Design review of a minibinder against a Geothrix ComF family protein

This site on a ComF family protein from Geothrix posed a problem of mixed chemistry. Tryptophans and leucines offered nonpolar surface to bury, while arginines and histidines needed polar partners or access to water. A helical binder of 67 residues had to accommodate both. All structures and outcomes here were computed, and none was checked by experiment.

Target sequence: MSNNRCPRCALVHGDEACPEATAWELGDALWDYHGGRPPLGALLLPGIKQGEAGWRQALLGRVAKAPLPAWAAEVDAVTAAPSTLHRRWLRGFDLGGEAGRLIAGRLGRPFEATLTKGWLAGRQAARTESERRRLRRRAIALRRGCLPRGIILLVDDVWTTGTTLLRCAQALMEGGAGEVRVLTLFRAL

Starting binder: SKKLEKKLEKAVKEFQKDIKPIFEAHDNDELNDKEFEKALEKPVKKVTKEFGLTPAEMSVVRLFVSP

Each variant was built on the best design so far, called the reference, and compared with it. All substitutions were in the binder, and three-letter residue names belong to the target unless marked as the binder's.

1. Glutamate 5 to serine was paired with phenylalanine 23 to leucine, both in the first helix. The glutamate had rested against Gly41, and the phenylalanine against His86, Trp89 and Leu90. The variant ranked about the same, and the starting design remained the reference. Serine hydrogen-bonded to the backbone of Leu40 and Gly41, while leucine reached only His86. New contacts near the binder's N-terminus may have offset reduced packing around Trp89.

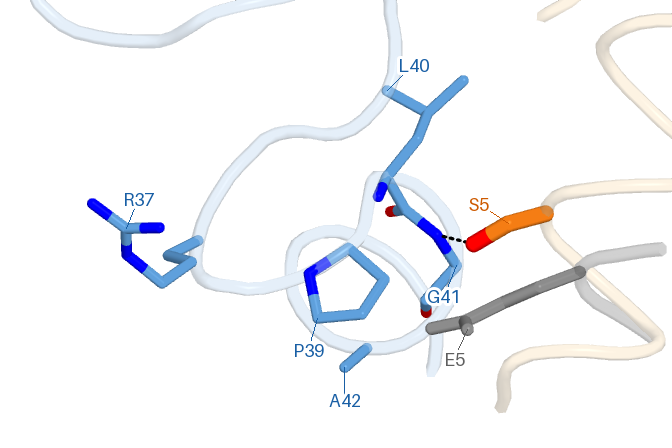
Glutamate 5 to serine near target Leu40 and Gly41, with the old side chain gray, the new one orange and target residues blue. Throughout, dashed lines are the polar contacts of just the one model drawn; only those that persist from model to model count as bonds in the text.

2. Histidine 26 to leucine, late in the first helix, came with glutamate 57 to glutamine in the third. The histidine had hydrogen-bonded to His86, whereas the glutamate only grazed Ile48. Predicted affinity was lower. Leucine lay against His86 but could not hydrogen-bond to it, and glutamine stayed peripheral. The missing bond was the likelier cause, although the substitutions were not separated.

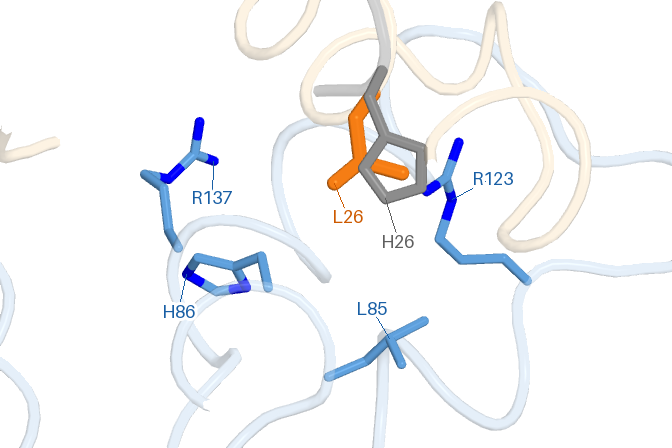
Histidine 26 to leucine beside target Leu85, His86 and Arg137.

3. Aspartate 27 to valine and leucine 40 to proline altered the first and second helices. The aspartate had made marginal contact with His86, and the leucine had packed against Trp89. This variant ranked far worse, and no reliable bound arrangement emerged. Proline lacks the backbone NH that helical hydrogen bonding needs, so it may have disrupted the second helix, though valine could also have contributed.

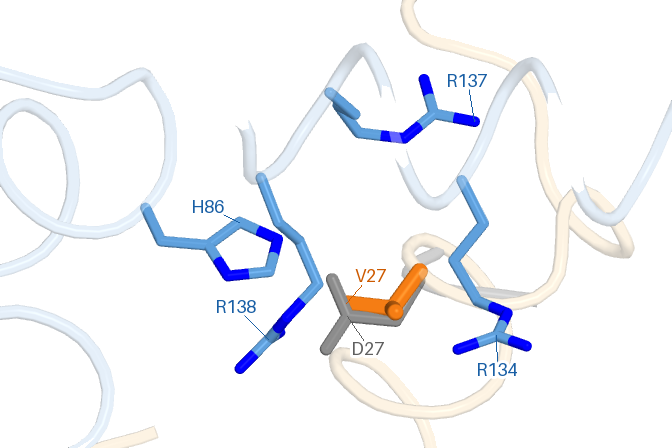
Aspartate 27 to valine, overlaid on the reference pose near target His86, Arg134 and Arg137.

4. Histidine 26 to aspartate accompanied phenylalanine 64 to valine. The histidine had bonded to His86, and the phenylalanine, at the end of the third helix, had met Tyr33 and Phe186. The result was a predicted loss. The binder shifted, with aspartate forming a salt bridge to Arg137, and valine touching Pro38 and Leu40 and bonding through its backbone to Tyr33. These contacts apparently did not make up for the lost histidine bond and aromatic packing.

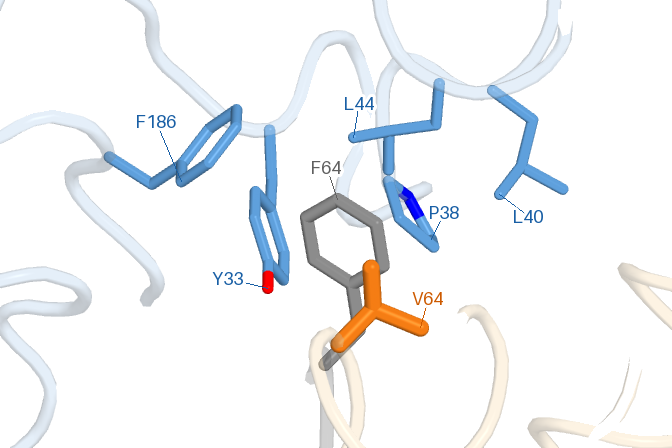
Phenylalanine 64 to valine among target Tyr33, Pro38, Leu40 and Phe186.

5. Glutamate 9 to asparagine was combined with phenylalanine 64 to tyrosine. The glutamate, in the first helix, had touched His34 and formed a salt bridge with Arg37, while the ring had contacted Tyr33 and Phe186. Predicted affinity was essentially unchanged, and neither substitution was kept. Asparagine found no lasting partner. Tyrosine packed against Tyr33 and Leu40, with a backbone hydrogen bond to Tyr33. Either the salt bridge mattered little or the new contacts compensated.

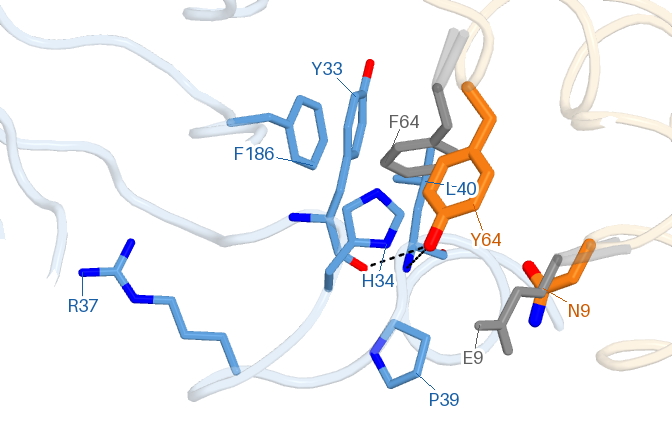
Phenylalanine 64 to tyrosine and glutamate 9 to asparagine, with target Tyr33, His34, Arg37 and Leu40.

6. Arginine 62 to lysine was made alone in the third helix. The arginine had lain along Trp89 and Leu90, its backbone bonded to Arg91. The variant ranked better and became the reference. Lysine preserved those contacts and added a hydrogen bond to the Trp89 backbone, while binder His26 gained one to Arg137. The shorter side chain probably placed its positive charge well for the backbone carbonyl while retaining enough hydrocarbon for packing.

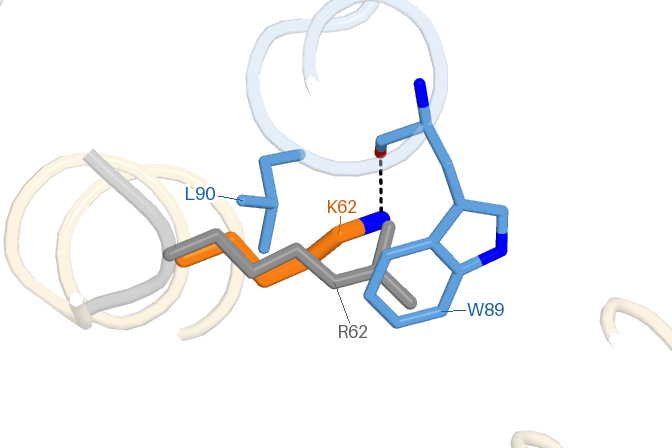
Arginine 62 to lysine beside target Trp89 and Leu90.

7. Leucine 8 to phenylalanine and phenylalanine 23 to tyrosine enlarged two side chains in the first helix. The leucine had touched Leu40, and the phenylalanine His86, Trp89 and Leu90. The pair was inferior by the score. The ring at position 8 reached Pro38 as well as Leu40, but tyrosine contacted only His86, hydrogen-bonding to it as binder His26 lost its own bond there. The hydroxyl may have competed for that partner and drawn the ring off the nonpolar patch.

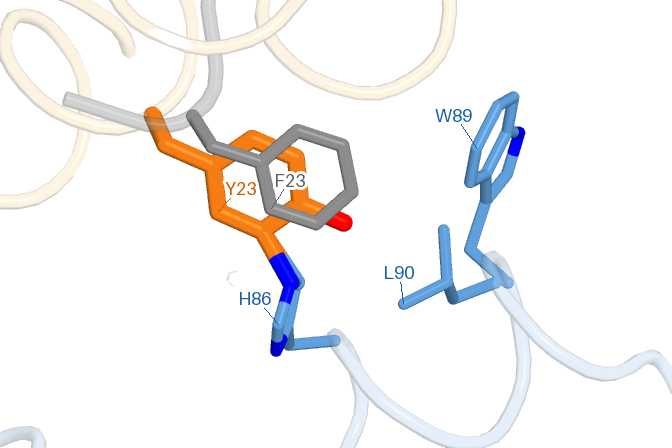
Phenylalanine 23 to tyrosine with target His86, Trp89 and Leu90.

8. Serine 59 to tyrosine and lysine 62 to valine both fell in the third helix. The serine had sat against Glu52 and Trp55, and the lysine had engaged Trp89, Leu90 and Arg91. A large predicted loss followed. Tyrosine bonded to Glu52 and reached Leu90 but left Trp55, while valine retained only packing against Trp89. Added bulk at position 59, removal of the lysine's amine, or both could have been responsible.

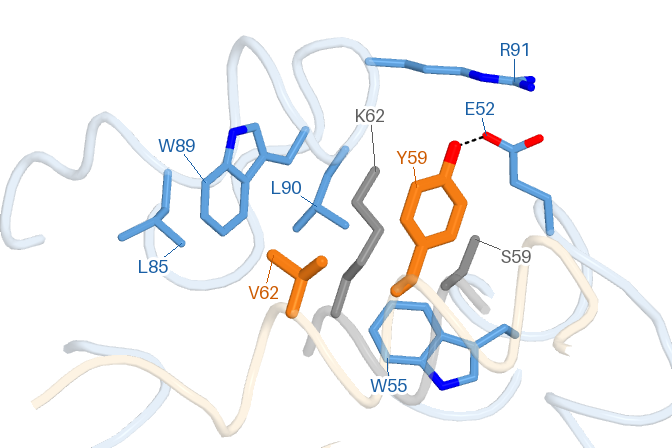
Serine 59 to tyrosine and lysine 62 to valine near target Glu52, Trp55, Trp89 and Leu90.

9. Aspartate 27 to tyrosine was joined by leucine 63 to aspartate. The aspartate had skimmed His86, Arg134 and Arg137, and the leucine, in the third helix, had nestled against Trp55 and Arg91. Predicted affinity was far lower. Tyrosine hydrogen-bonded to His86 and the new aspartate paired with Arg56, but binder Asn28 and Asp29 lost contacts with target arginines. Stripping water from a carboxylate beside Trp55 plausibly cost more than the salt bridge returned, though the tyrosine's share was unknown.

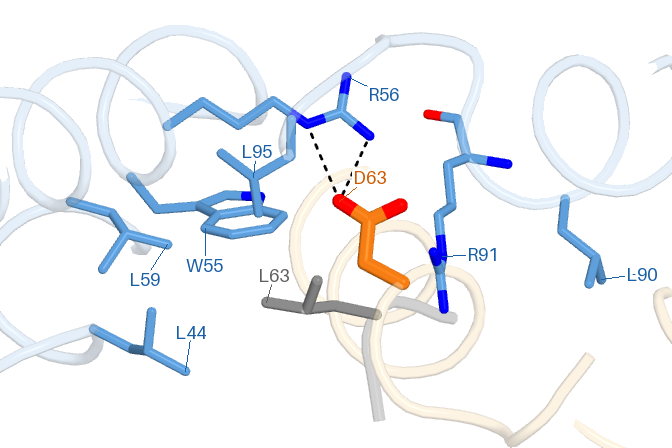
Leucine 63 to aspartate among target Trp55, Arg56 and Arg91.

10. Serine 66 to proline changed a residue in the binder's tail that had touched Thr160. It ranked worse. Proline still touched Thr160, and its neighbors gained contacts with Arg91 and Arg87, so the contacts did not explain the result. A restricted backbone was one possibility.

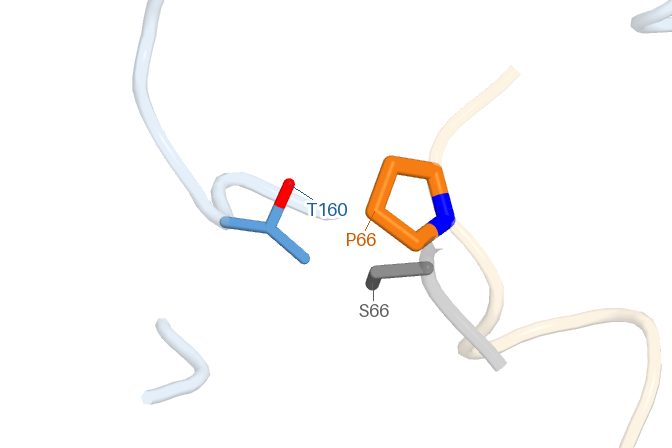
Serine 66 to proline beside target Thr160.

11. Phenylalanine 36 to glutamate replaced a ring in the second helix that had covered Leu85 and His86. The variant was level by the score, and the reference stood. Glutamate made no persistent contact, while binder Leu63 picked up Leu95 and Val158. The ring appeared dispensable, perhaps because packing adjusted elsewhere. Binder His26 also lost its bond to His86, suggesting that this bond alone was not decisive.

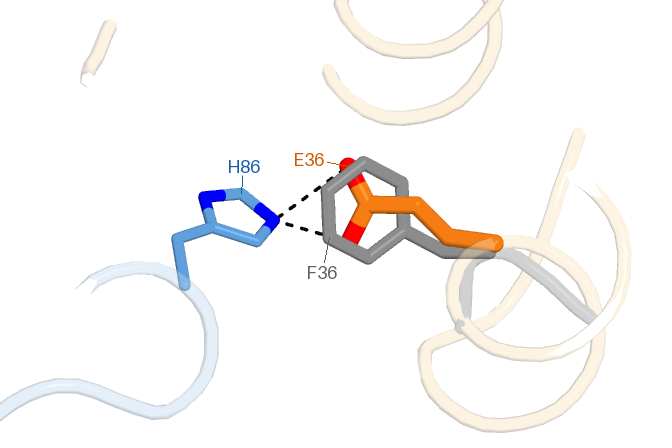
Phenylalanine 36 to glutamate near target His86, with the earlier binder overlaid on the new pose.

12. Histidine 26 to tyrosine was tried alone. In the reference, this histidine hydrogen-bonded to both His86 and Arg137. The variant was far inferior by the score. Tyrosine only brushed Leu85 and His86, and binder Asn28 lost its bond to Arg134. The longer phenol probably could not reproduce the geometry with which the compact imidazole bridged its partners.

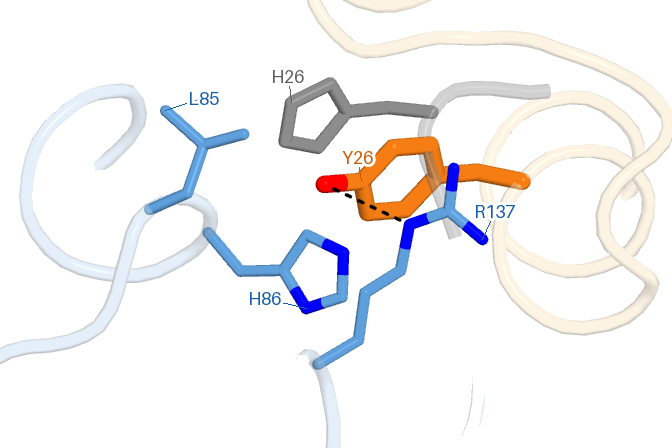
Histidine 26 to tyrosine with target Leu85, His86 and Arg137.

13. Aspartate 29 to glycine, in the loop after the first helix, came with phenylalanine 64 to methionine. The aspartate had formed salt bridges with Arg133 and Arg137, and the ring had contacted Tyr33, Pro38, Pro39, Leu40, Leu44 and Phe186. Predicted affinity was higher, and both substitutions were carried forward. The glycine backbone hydrogen-bonded to Ser130 and Arg133. Methionine packed against Leu40 and Leu44, its backbone bonding to Tyr33. Flexibility at either position may have allowed a closer fit, but neither could be credited alone.

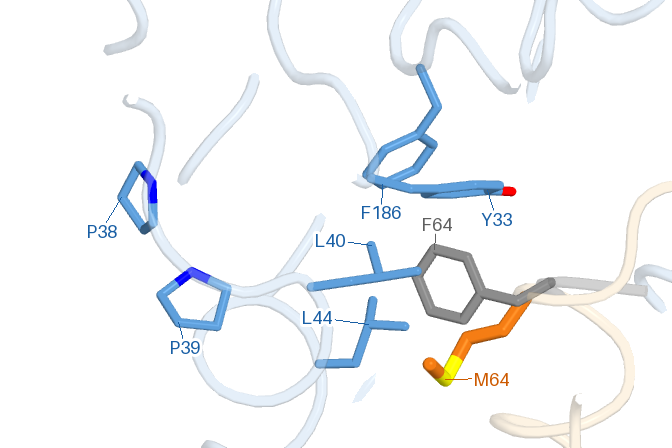
Phenylalanine 64 to methionine among target Tyr33, Leu40, Leu44 and Phe186.

14. Aspartate 27 to threonine was paired with leucine 63 to methionine. The aspartate had by now formed a salt bridge with Arg138, and the leucine lay against Leu44, Trp55 and Arg91. The pair brought a predicted gain and became the reference. Threonine made only glancing contacts. Methionine kept the leucine's partners, extended to Leu95 and Phe186, and made a backbone bond to Tyr33. Fuller occupation of this hydrophobic pocket was a likely explanation, although it was not tested separately.

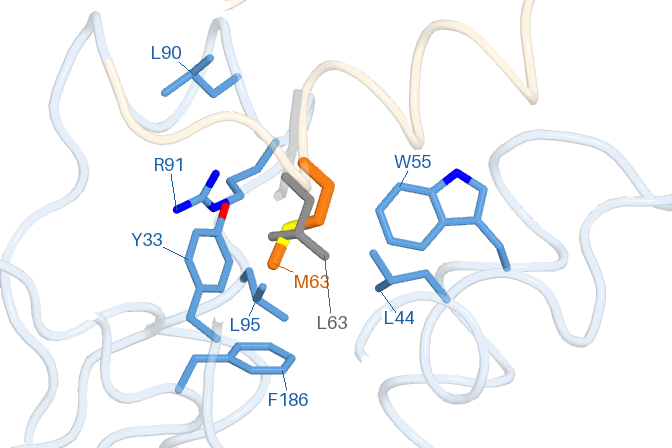
Leucine 63 to methionine among target Leu44, Trp55, Arg91, Leu95 and Phe186.

15. Leucine 31 to valine and valine 60 to alanine shortened side chains in the loop and third helix. The leucine had bonded to Arg137 through its backbone, and the valine had packed against Leu44, Ile48 and Trp55. The variant ranked worse. The backbone bond survived, but alanine scarcely reached the nonpolar patch. Lost packing there was the probable cause, though binder Asn32 also lost contact with Arg133.

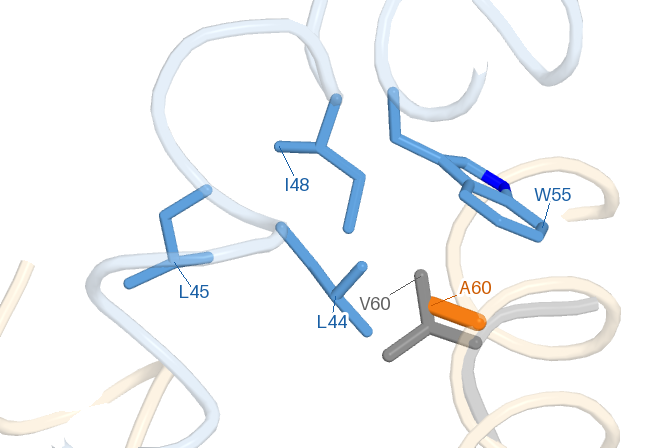
Valine 60 to alanine beside target Leu44, Ile48 and Trp55.

16. Histidine 26 to lysine accompanied glycine 29 to asparagine. The histidine had bridged His86 and Arg137, and the glycine backbone had bonded to Ser130 and Arg133. The predicted loss was large. The binder adopted a different pose, with lysine against Leu85 and asparagine lacking a stable partner. Losing the bridge, placing a positive charge near arginines or restricting the loop could each have contributed.

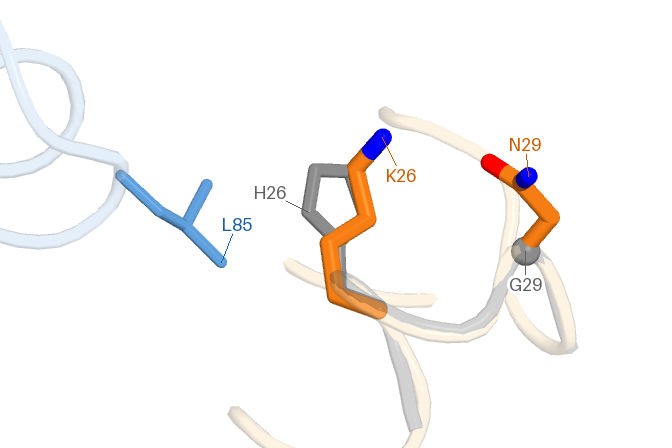
Histidine 26 to lysine and glycine 29 to asparagine near target Leu85, with the earlier binder overlaid on the new pose.

The best design was variant 14, which ranked far better than the start and had a confidently predicted interface. It carried aspartate 27 to threonine, aspartate 29 to glycine, arginine 62 to lysine, leucine 63 to methionine and phenylalanine 64 to methionine.

Final binder: SKKLEKKLEKAVKEFQKDIKPIFEAHTNGELNDKEFEKALEKPVKKVTKEFGLTPAEMSVVKMMVSP

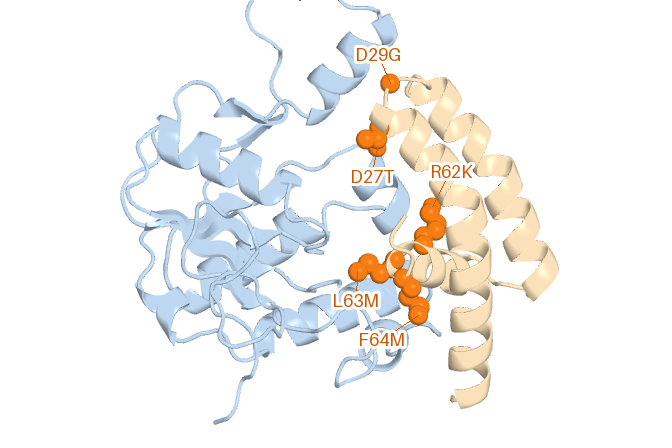
The final complex, with the target pale blue, the binder pale orange and side chains that differ from the start as orange spheres.

The predictions favored a third helix that filled the target's nonpolar surface around Leu44, Trp55 and Phe186, using binder Val60 and the flexible binder Met63 and Met64. Beside them, the best design kept a small serine at position 59 and used lysine at 62 to reach the Trp89 backbone. Binder Phe15, Phe23, Leu40 and Val44 surrounded target Trp89. At the arginine-rich patch, the predictions favored histidine at 26, since every variant replacing it ranked worse, and a loop with glycine at 29 that offered backbone hydrogen bonds. Binder positions 5, 9 and 36 appeared more tolerant.

The clearest things to avoid were tyrosine at 26 and proline at 66, each tested alone. Paired substitutions also cast doubt on proline in the second helix, tyrosine at 23 or 59, short side chains at 60 or 62, and a negative charge at 63. Overall, the predictions favored close nonpolar packing and well-placed hydrogen bonds over additional salt bridges.